# A nanobody interface on small nuclear ribonucleoprotein G

A methionine just ahead of a β-strand marks this site on small nuclear ribonucleoprotein G, an Sm protein of the spliceosome, taken here from Bilateria. Both the framework and CDR3 of the starting nanobody lean against it. All structures and binding outcomes described here are computed, not measured.

Target sequence: MSKAHPPELKKFMDKKLSLRLNGGRHVQGILRGFDPFMNLVLDESTGDHQNNIGMVVIRGNSIIMLEALERV

Starting nanobody: EVQLVESGGGVVQPGRSLRLSCAASGFTFSDYEMHWVRQAPGKGLEWIGNIFPDGSTMYNPSLKSLVTISRDDSTNTLYLQMNSLRAEDTAIYYCARTSGPNDPTTKIAYWGKGTLVTVSS

Predicted starting complex, target first:
Amino acid sequence: MSKAHPPELKKFMDKKLSLRLNGGRHVQGILRGFDPFMNLVLDESTGDHQNNIGMVVIRGNSIIMLEALERV
Amino acid sequence: EVQLVESGGGVVQPGRSLRLSCAASGFTFSDYEMHWVRQAPGKGLEWIGNIFPDGSTMYNPSLKSLVTISRDDSTNTLYLQMNSLRAEDTAIYYCARTSGPNDPTTKIAYWGKGTLVTVSS
């Protein structure tokens, strides 16, 4: 799997992503939006225990690792 | 209590423009990022965009050229300008607020009841 760069986020729109965040947190969700600073909006998101956390905003500076769970 | 009340919906012809408003109360509006989300009949939620306290915006890339989000902190009002409306823009449009202003990962937690926009000739 490849790590997405800011220019590549466009191709991951509407695809499920897996994120590792600061503080050991993990979130998965469908990419619905982003900006040049890697701030993201995810939908149908799940947290560390596969619990549905809905639509969330992820601050770019919190992201340690970003992976696509679907082929582009 | 947090209240968000959308207005400005109605029946509009294709190709026209429409501005929606969201009146906010029960919190310090200027401290919060605000969102617009829509739901077409029989479909899931589609995030439109947001606006941060400093006025910067993010948009769903598929809608970016068609919408503009703005805010007026003096009147506690959020706006959505929509241009060149199409039949697929028929939806209930929701104004929404995040759960807190200081959470680096925050849920879009407070929602208005929505305003219906019907794009029909």

Numbering runs sequentially along each chain and follows no antibody scheme. The methionine is target Met55, which meets binder Val37, Leu45, Trp47 and Ile108. In CDR3, Thr106 and Ile108 form main-chain hydrogen bonds with target Val57 and Met55, respectively, while binder Met58 and Pro61 rest near target Phe34. Each mutant is made from, and compared with, the best design so far, called the baseline.

## 1. Lys107Pro

Binder Lys107, in CDR3, only grazes target Ile53, Met55 and Val56. With Lys107Pro introduced, predicted affinity falls, and the edit is dropped. The mutant has no reliably modelled pose. Proline restricts the backbone, so it may distort the hydrogen-bonded residues on either side.

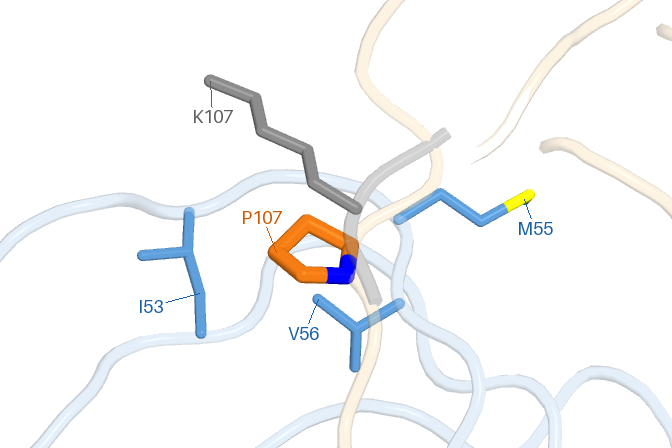
Lys107Pro beside target Ile53, Met55 and Val56, with the old side chain in gray, the new one in orange and target residues in blue. Throughout, dashed lines are the polar contacts of just the one model drawn; the discussion ignores those that don't recur across predictions.

## 2. Glu33Met and Thr105Lys

Glu33 in CDR1 lightly contacts target Val57 and Arg59, and Thr105 in CDR3 rests on target Ile58. Here Glu33Met and Thr105Lys keep predicted binding about steady, and neither is retained. The new methionine lies against target Val57, while the lysine reaches target Val27, Ile53 and Ile58. The added contact brings no clear net gain, although opposing effects could be hidden within the pair.

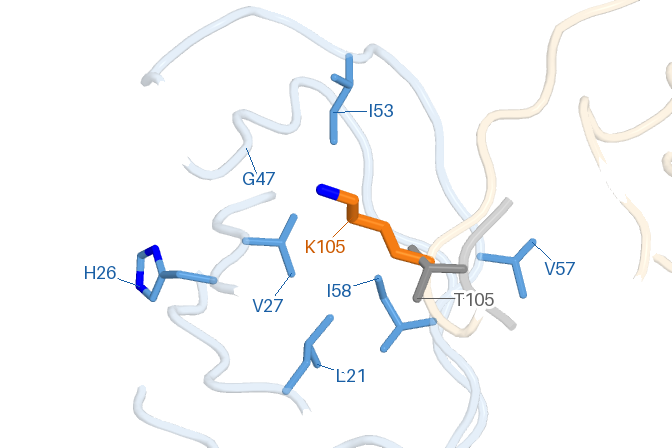
Thr105Lys among target residues including Val27, Ile53 and Ile58.

## 3. Phe52Trp and Thr106Glu

Phe52 in CDR2 brushes target Arg59, and binder Thr106 pairs its backbone with that of target Val57. Introducing Phe52Trp and Thr106Glu increases computed affinity, making this mutant the baseline.

The tryptophan now lies against target Arg59, and the glutamate preserves the backbone bond. A broad indole ring is a good partner for arginine, and a nearby negative charge may also help, but the two contributions cannot be separated.

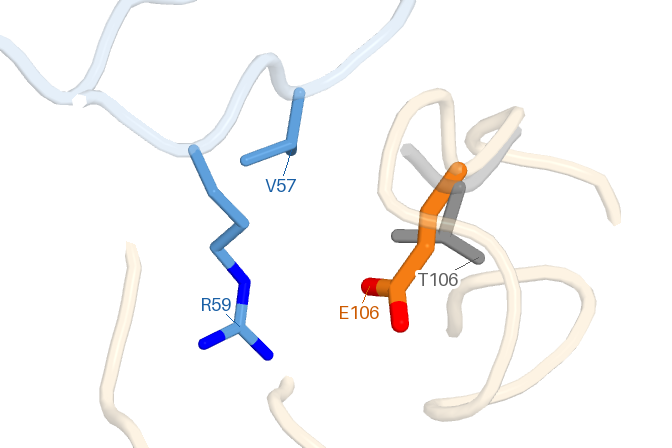
Thr106Glu with target Val57 and Arg59.

## 4. His35Ile and Glu106Val

His35 in CDR1 makes marginal contact with target Val57, the backbone partner of binder Glu106. With His35Ile and Glu106Val introduced, modelled affinity drops, and the baseline stands. No dependable pose emerges. Both edits replace polar side chains with branched hydrocarbons, and either or both could be responsible.

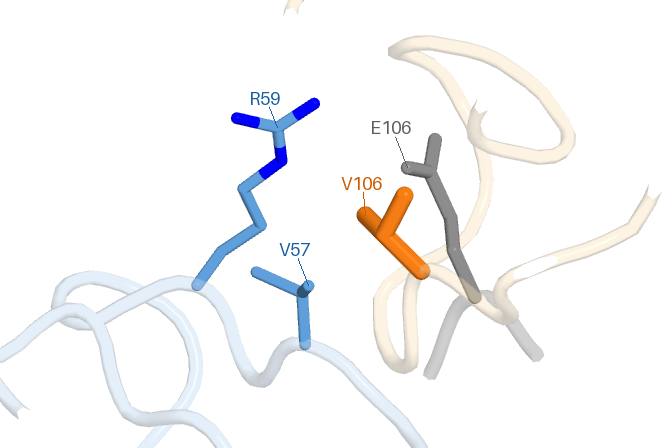
Glu106Val near target Val57 and Arg59.

## 5. Ile108Leu

Binder Ile108 hydrogen-bonds to the backbone of target Met55 and fits against target Met55 and Val57. Here Ile108Leu lowers predicted binding, so isoleucine stays. The mutant cannot be placed with confidence. Because the two side chains are isomers, the result suggests that shape matters, perhaps because branching at the β-carbon favors an extended backbone.

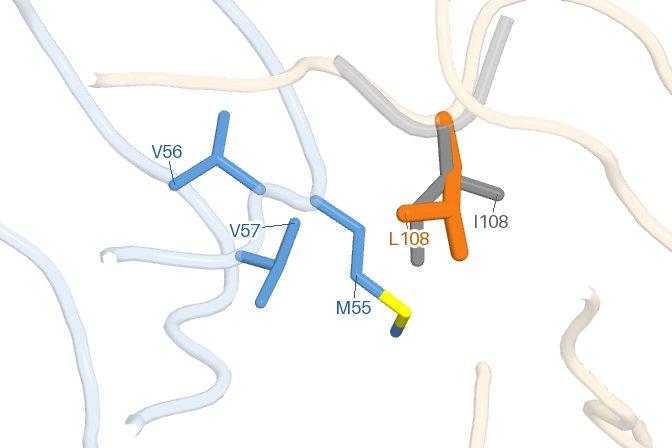
Ile108Leu alongside target Met55, Val56 and Val57.

## 6. Lys107Thr

Binder Lys107 has only glancing contact with target Ile53, Met55 and Val56. Introducing Lys107Thr decreases predicted affinity, and the edit is set aside. The bound arrangement is uncertain. Threonine generally suits extended backbones, so this baseline may instead depend on the length or charge of lysine in a way its sparse contacts do not reveal.

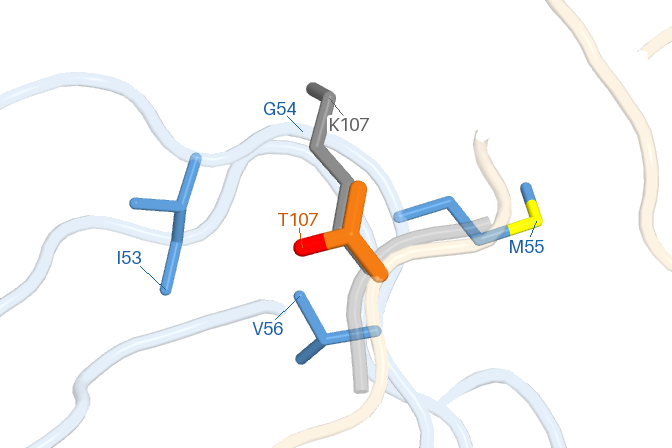
Lys107Thr beside target Ile53 through Val56.

## 7. Lys107Asn

Lys107Asn places a short, neutral amide at the same binder position, on the fringe of target Ile53, Met55 and Val56. With this edit introduced, computed affinity falls, and lysine is kept. Again there is no trustworthy pose to inspect. Polarity alone appears insufficient to replace lysine in this baseline.

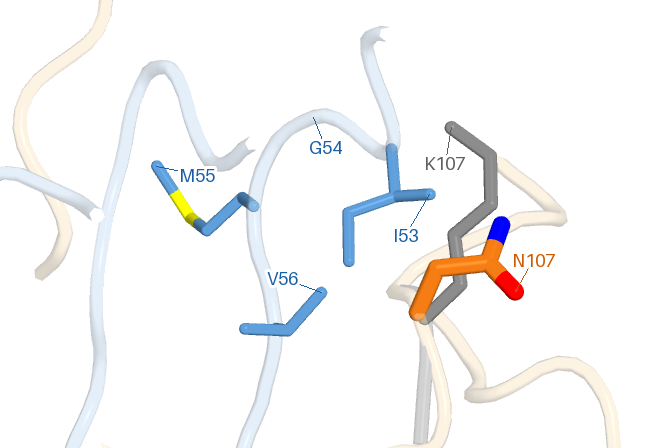
Lys107Asn with target Ile53, Gly54, Met55 and Val56.

## 8. Trp52Glu

Binder Trp52 rests against target Arg59. Here Trp52Glu weakens modelled binding and is discarded. Although glutamate could in principle pair with arginine, no convincing complex is obtained. The likely inference is that a broad aromatic surface serves this position better than a complementary charge.

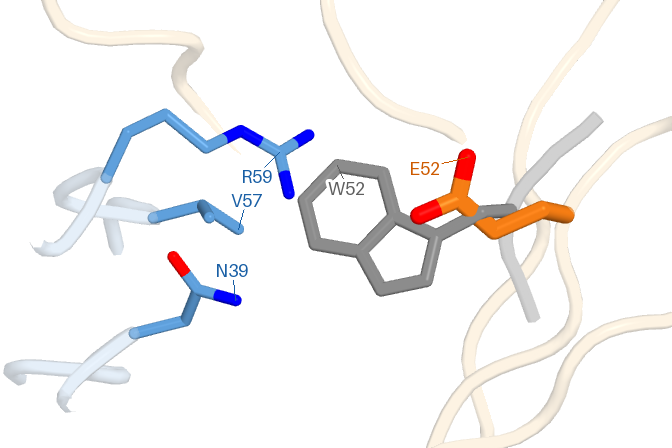
Trp52Glu near target Asn39, Val57 and Arg59.

## 9. Ile108Trp

Binder Ile108 sits against target Met55 and Val57, with a main-chain bond to the former. Introducing Ile108Trp decreases predicted affinity sharply, and the baseline is unchanged. The mutant has no well-defined pose. The bulky indole probably cannot fit where the two backbones meet, which agrees with the sensitivity to shape seen with leucine.

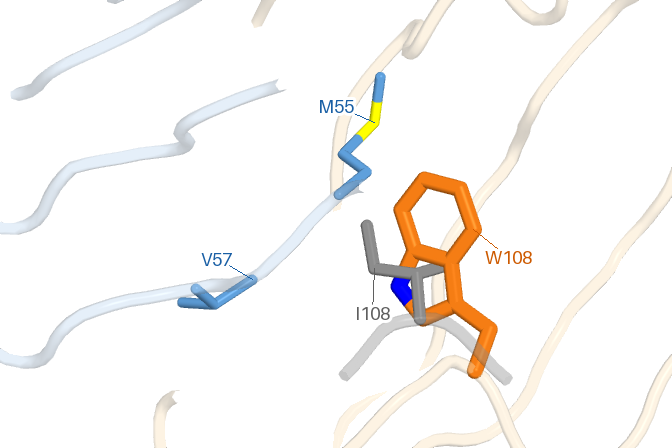
Ile108Trp with target Met55 and Val57.

## 10. Tyr59His and Thr105Val

Tyr59 in CDR2 skims target Phe34, and binder Thr105 lies against target Val56 in this baseline. With Tyr59His and Thr105Val introduced, computed affinity holds roughly steady, and neither edit is carried forward.

The histidine remains peripheral, while the valine contacts target Val56 and Ile58. Binder Pro104 gains a main-chain hydrogen bond with target Arg59 but leaves target Arg25. The loop seems to exchange contacts of similar worth.

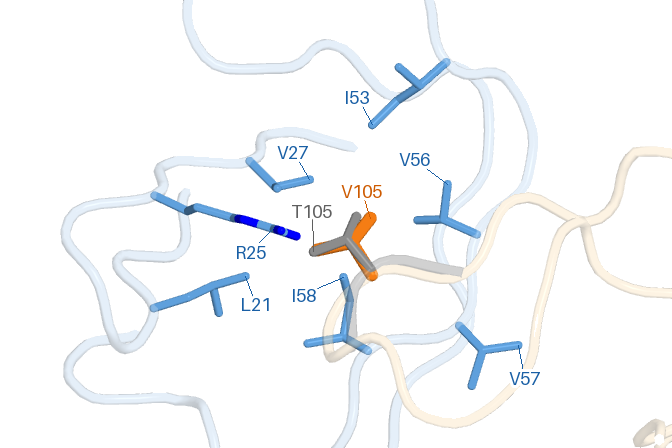
Thr105Val among target residues including Arg25, Val56 and Ile58.

## 11. Ser56Tyr

Ser56 in CDR2 has no persistent contact with the target. Here Ser56Tyr raises predicted binding and enters the baseline.

The tyrosine hydrogen-bonds to target Asp35 and lies against both Asp35 and Phe37, while binder Met58 gains contact with target Leu40. Tyrosine plausibly spans a gap that serine cannot, offering a polar group to the aspartate and a ring to the phenylalanine.

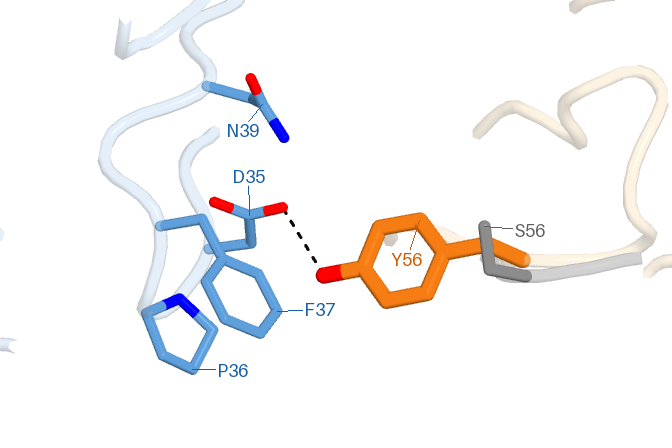
Ser56Tyr beside target Asp35, Pro36, Phe37 and Asn39.

## 12. Tyr56Met

Binder Tyr56 engages target Asp35 and Phe37. Introducing Tyr56Met decreases modelled affinity, so tyrosine remains. The methionine finds no stable partner, and binder Met58 loses its contact with target Leu40. A flexible hydrophobic chain apparently cannot stand in for the ring and hydroxyl, though this edit does not distinguish which matters more.

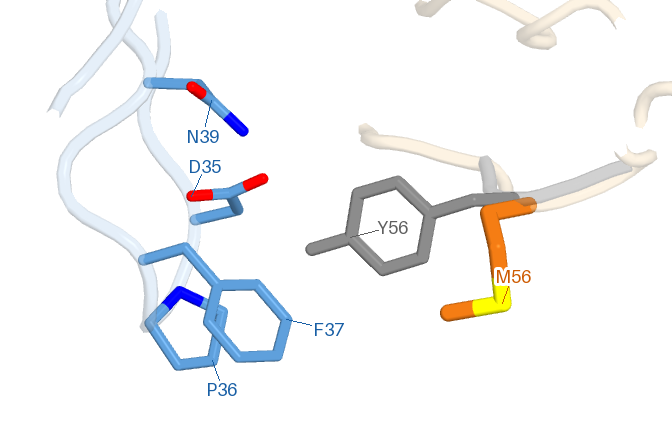
Tyr56Met beside target Asp35, Pro36, Phe37 and Asn39.

## 13. Thr105Tyr

Binder Thr105 leans on target Val56. With Thr105Tyr introduced, predicted affinity rises, and the mutant becomes the baseline.

The tyrosine contacts target Gly47 and Ile53 and forms hydrogen bonds to target Asp48 and the backbone of target His26, although binder Pro104 loses contact with target Arg25. Lysine and valine, each tested alongside another edit, offered only packing here. Combining packing with hydrogen bonds may be what distinguishes tyrosine.

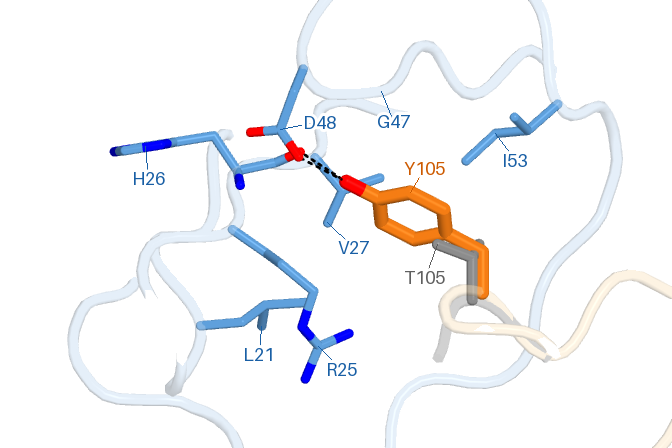
Thr105Tyr among target residues including His26, Gly47, Asp48 and Ile53.

## 14. Tyr59Phe and Ile108Tyr

Binder Tyr59 scarcely reaches target Phe34, whereas binder Ile108 holds target Met55 through packing and a backbone bond. Here Tyr59Phe and Ile108Tyr greatly lower computed binding, and both are rejected.

The phenylalanine just grazes target Val41, and the new tyrosine has no lasting contact. Binder Val37, Trp47 and Pro61 also lose target Met55, Arg32 and Met13, respectively. Given the earlier tryptophan result, bulk at position 108 is the likelier cause of this broad disruption, although the pair does not isolate it.

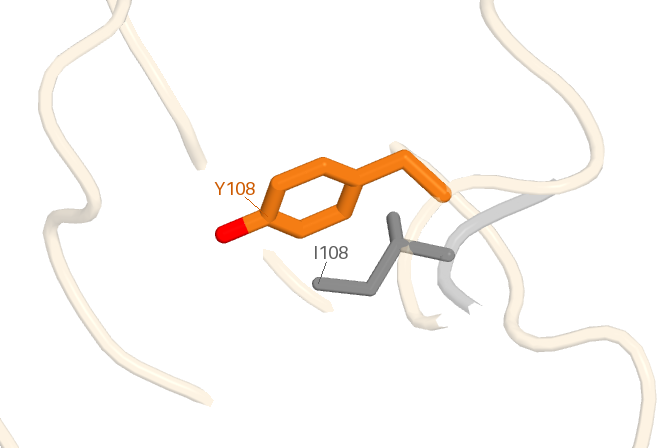
Ile108Tyr, with the old binder laid onto the new pose and no target residue close enough to be drawn.

## 15. Lys107Thr

In the present baseline, binder Lys107 lies against target Ile53 and Val56. Introducing Lys107Thr leaves predicted affinity essentially unchanged, and lysine is retained.

The threonine keeps only target Val56. Binder Pro104 trades a backbone hydrogen bond to target Arg25 for packing against target Leu21 and Arg25, while binder Tyr105 gains target Val56 but loses target His26 and Gly47. The same edit is unfavorable in mutant 6, so the tyrosines added since may make the interface more tolerant.

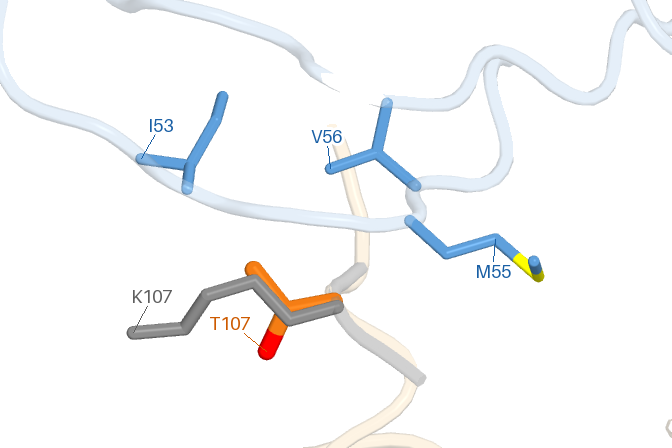
Lys107Thr with target Ile53, Met55 and Val56.

## 16. Glu33Ile

Binder Glu33 now rests on target Val57 and forms a salt bridge with target Arg59. With Glu33Ile introduced, modelled affinity rises, and the edit joins the baseline.

The isoleucine only brushes those residues, and binder Pro61 loses target Phe34, so the contacts do not explain the gain. Partly burying the glutamate may cost more than its salt bridge repays. Methionine also removed this charge without a net benefit, but in an earlier baseline and with a second edit.

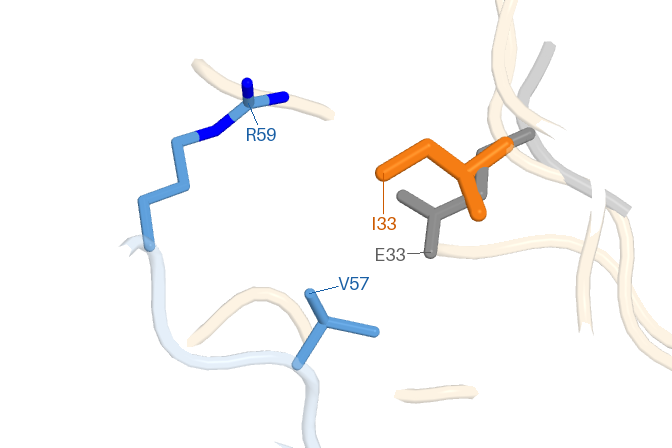
Glu33Ile near target Val57 and Arg59.

## 17. Tyr105Ala

Binder Tyr105 contacts target Val27, Gly47 and Ile53, and hydrogen-bonds to the backbones of target His26 and Asp48 and to the Asp48 side chain. Here Tyr105Ala lowers predicted binding, so tyrosine is kept.

The alanine makes only faint contact with target Leu21, Arg25, Val27, Val57 and Ile58. Binder Asp103 gains a salt bridge with target Arg25, and binder Pro104 a main-chain bond with target Arg59, but these apparently do not compensate for the missing phenol.

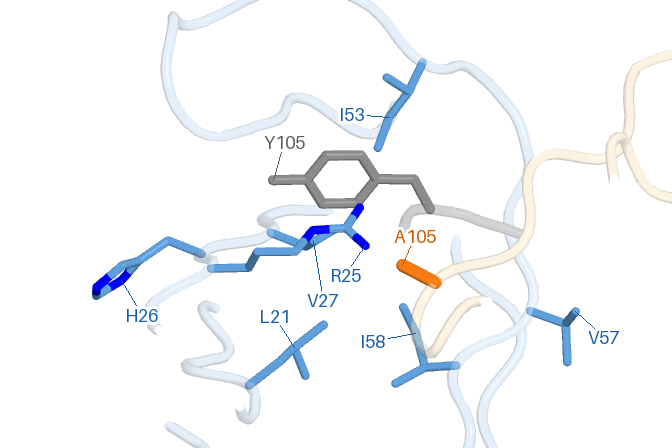
Tyr105Ala among target residues including Arg25, His26, Val27 and Ile53.

## The resulting design and what the target favors

The best design overall is mutant 16, which carries Glu33Ile, Phe52Trp, Ser56Tyr, Thr105Tyr and Thr106Glu. It is predicted to bind far better than the starting nanobody, with a confidently modelled interface.

Final nanobody: EVQLVESGGGVVQPGRSLRLSCAASGFTFSDYIMHWVRQAPGKGLEWIGNIWPDGYTMYNPSLKSLVTISRDDSTNTLYLQMNSLRAEDTAIYYCARTSGPNDPYEKIAYWGKGTLVTVSS

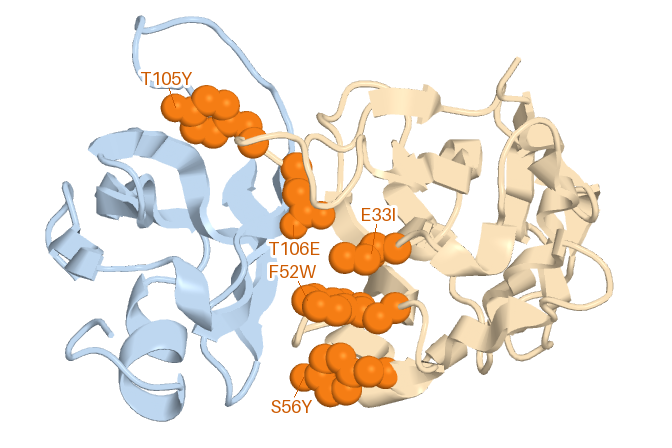
The whole final complex, with the target in pale blue, the binder in pale orange and side chains that differ from the start as orange spheres.

The predictions favor a CDR3 whose positions 106 and 108 pair with the backbone of target Val57 and Met55, supported by binder Val37 and Trp47 around the methionine. Isoleucine is preferred at 108, where even leucine is unfavorable and mutants bearing large aromatics fare worst.

Around this core, the predictions favor aromatic binder residues: Trp52 against target Asn39 and Arg59, Tyr56 against target Asp35 and Phe37, and Tyr105 bridging target His26 and Asp48. Binder Glu106 forms a salt bridge with target Arg59 in the final model, although its benefit is never isolated, and isoleucine is preferred to glutamate at binder position 33.

Choices to avoid in the binder are glutamate at 52, serine or methionine at 56, and alanine at 105. Lysine is the safest residue at 107, where proline and asparagine reduce predicted affinity and threonine is tolerated only in the design that already carries both added tyrosines.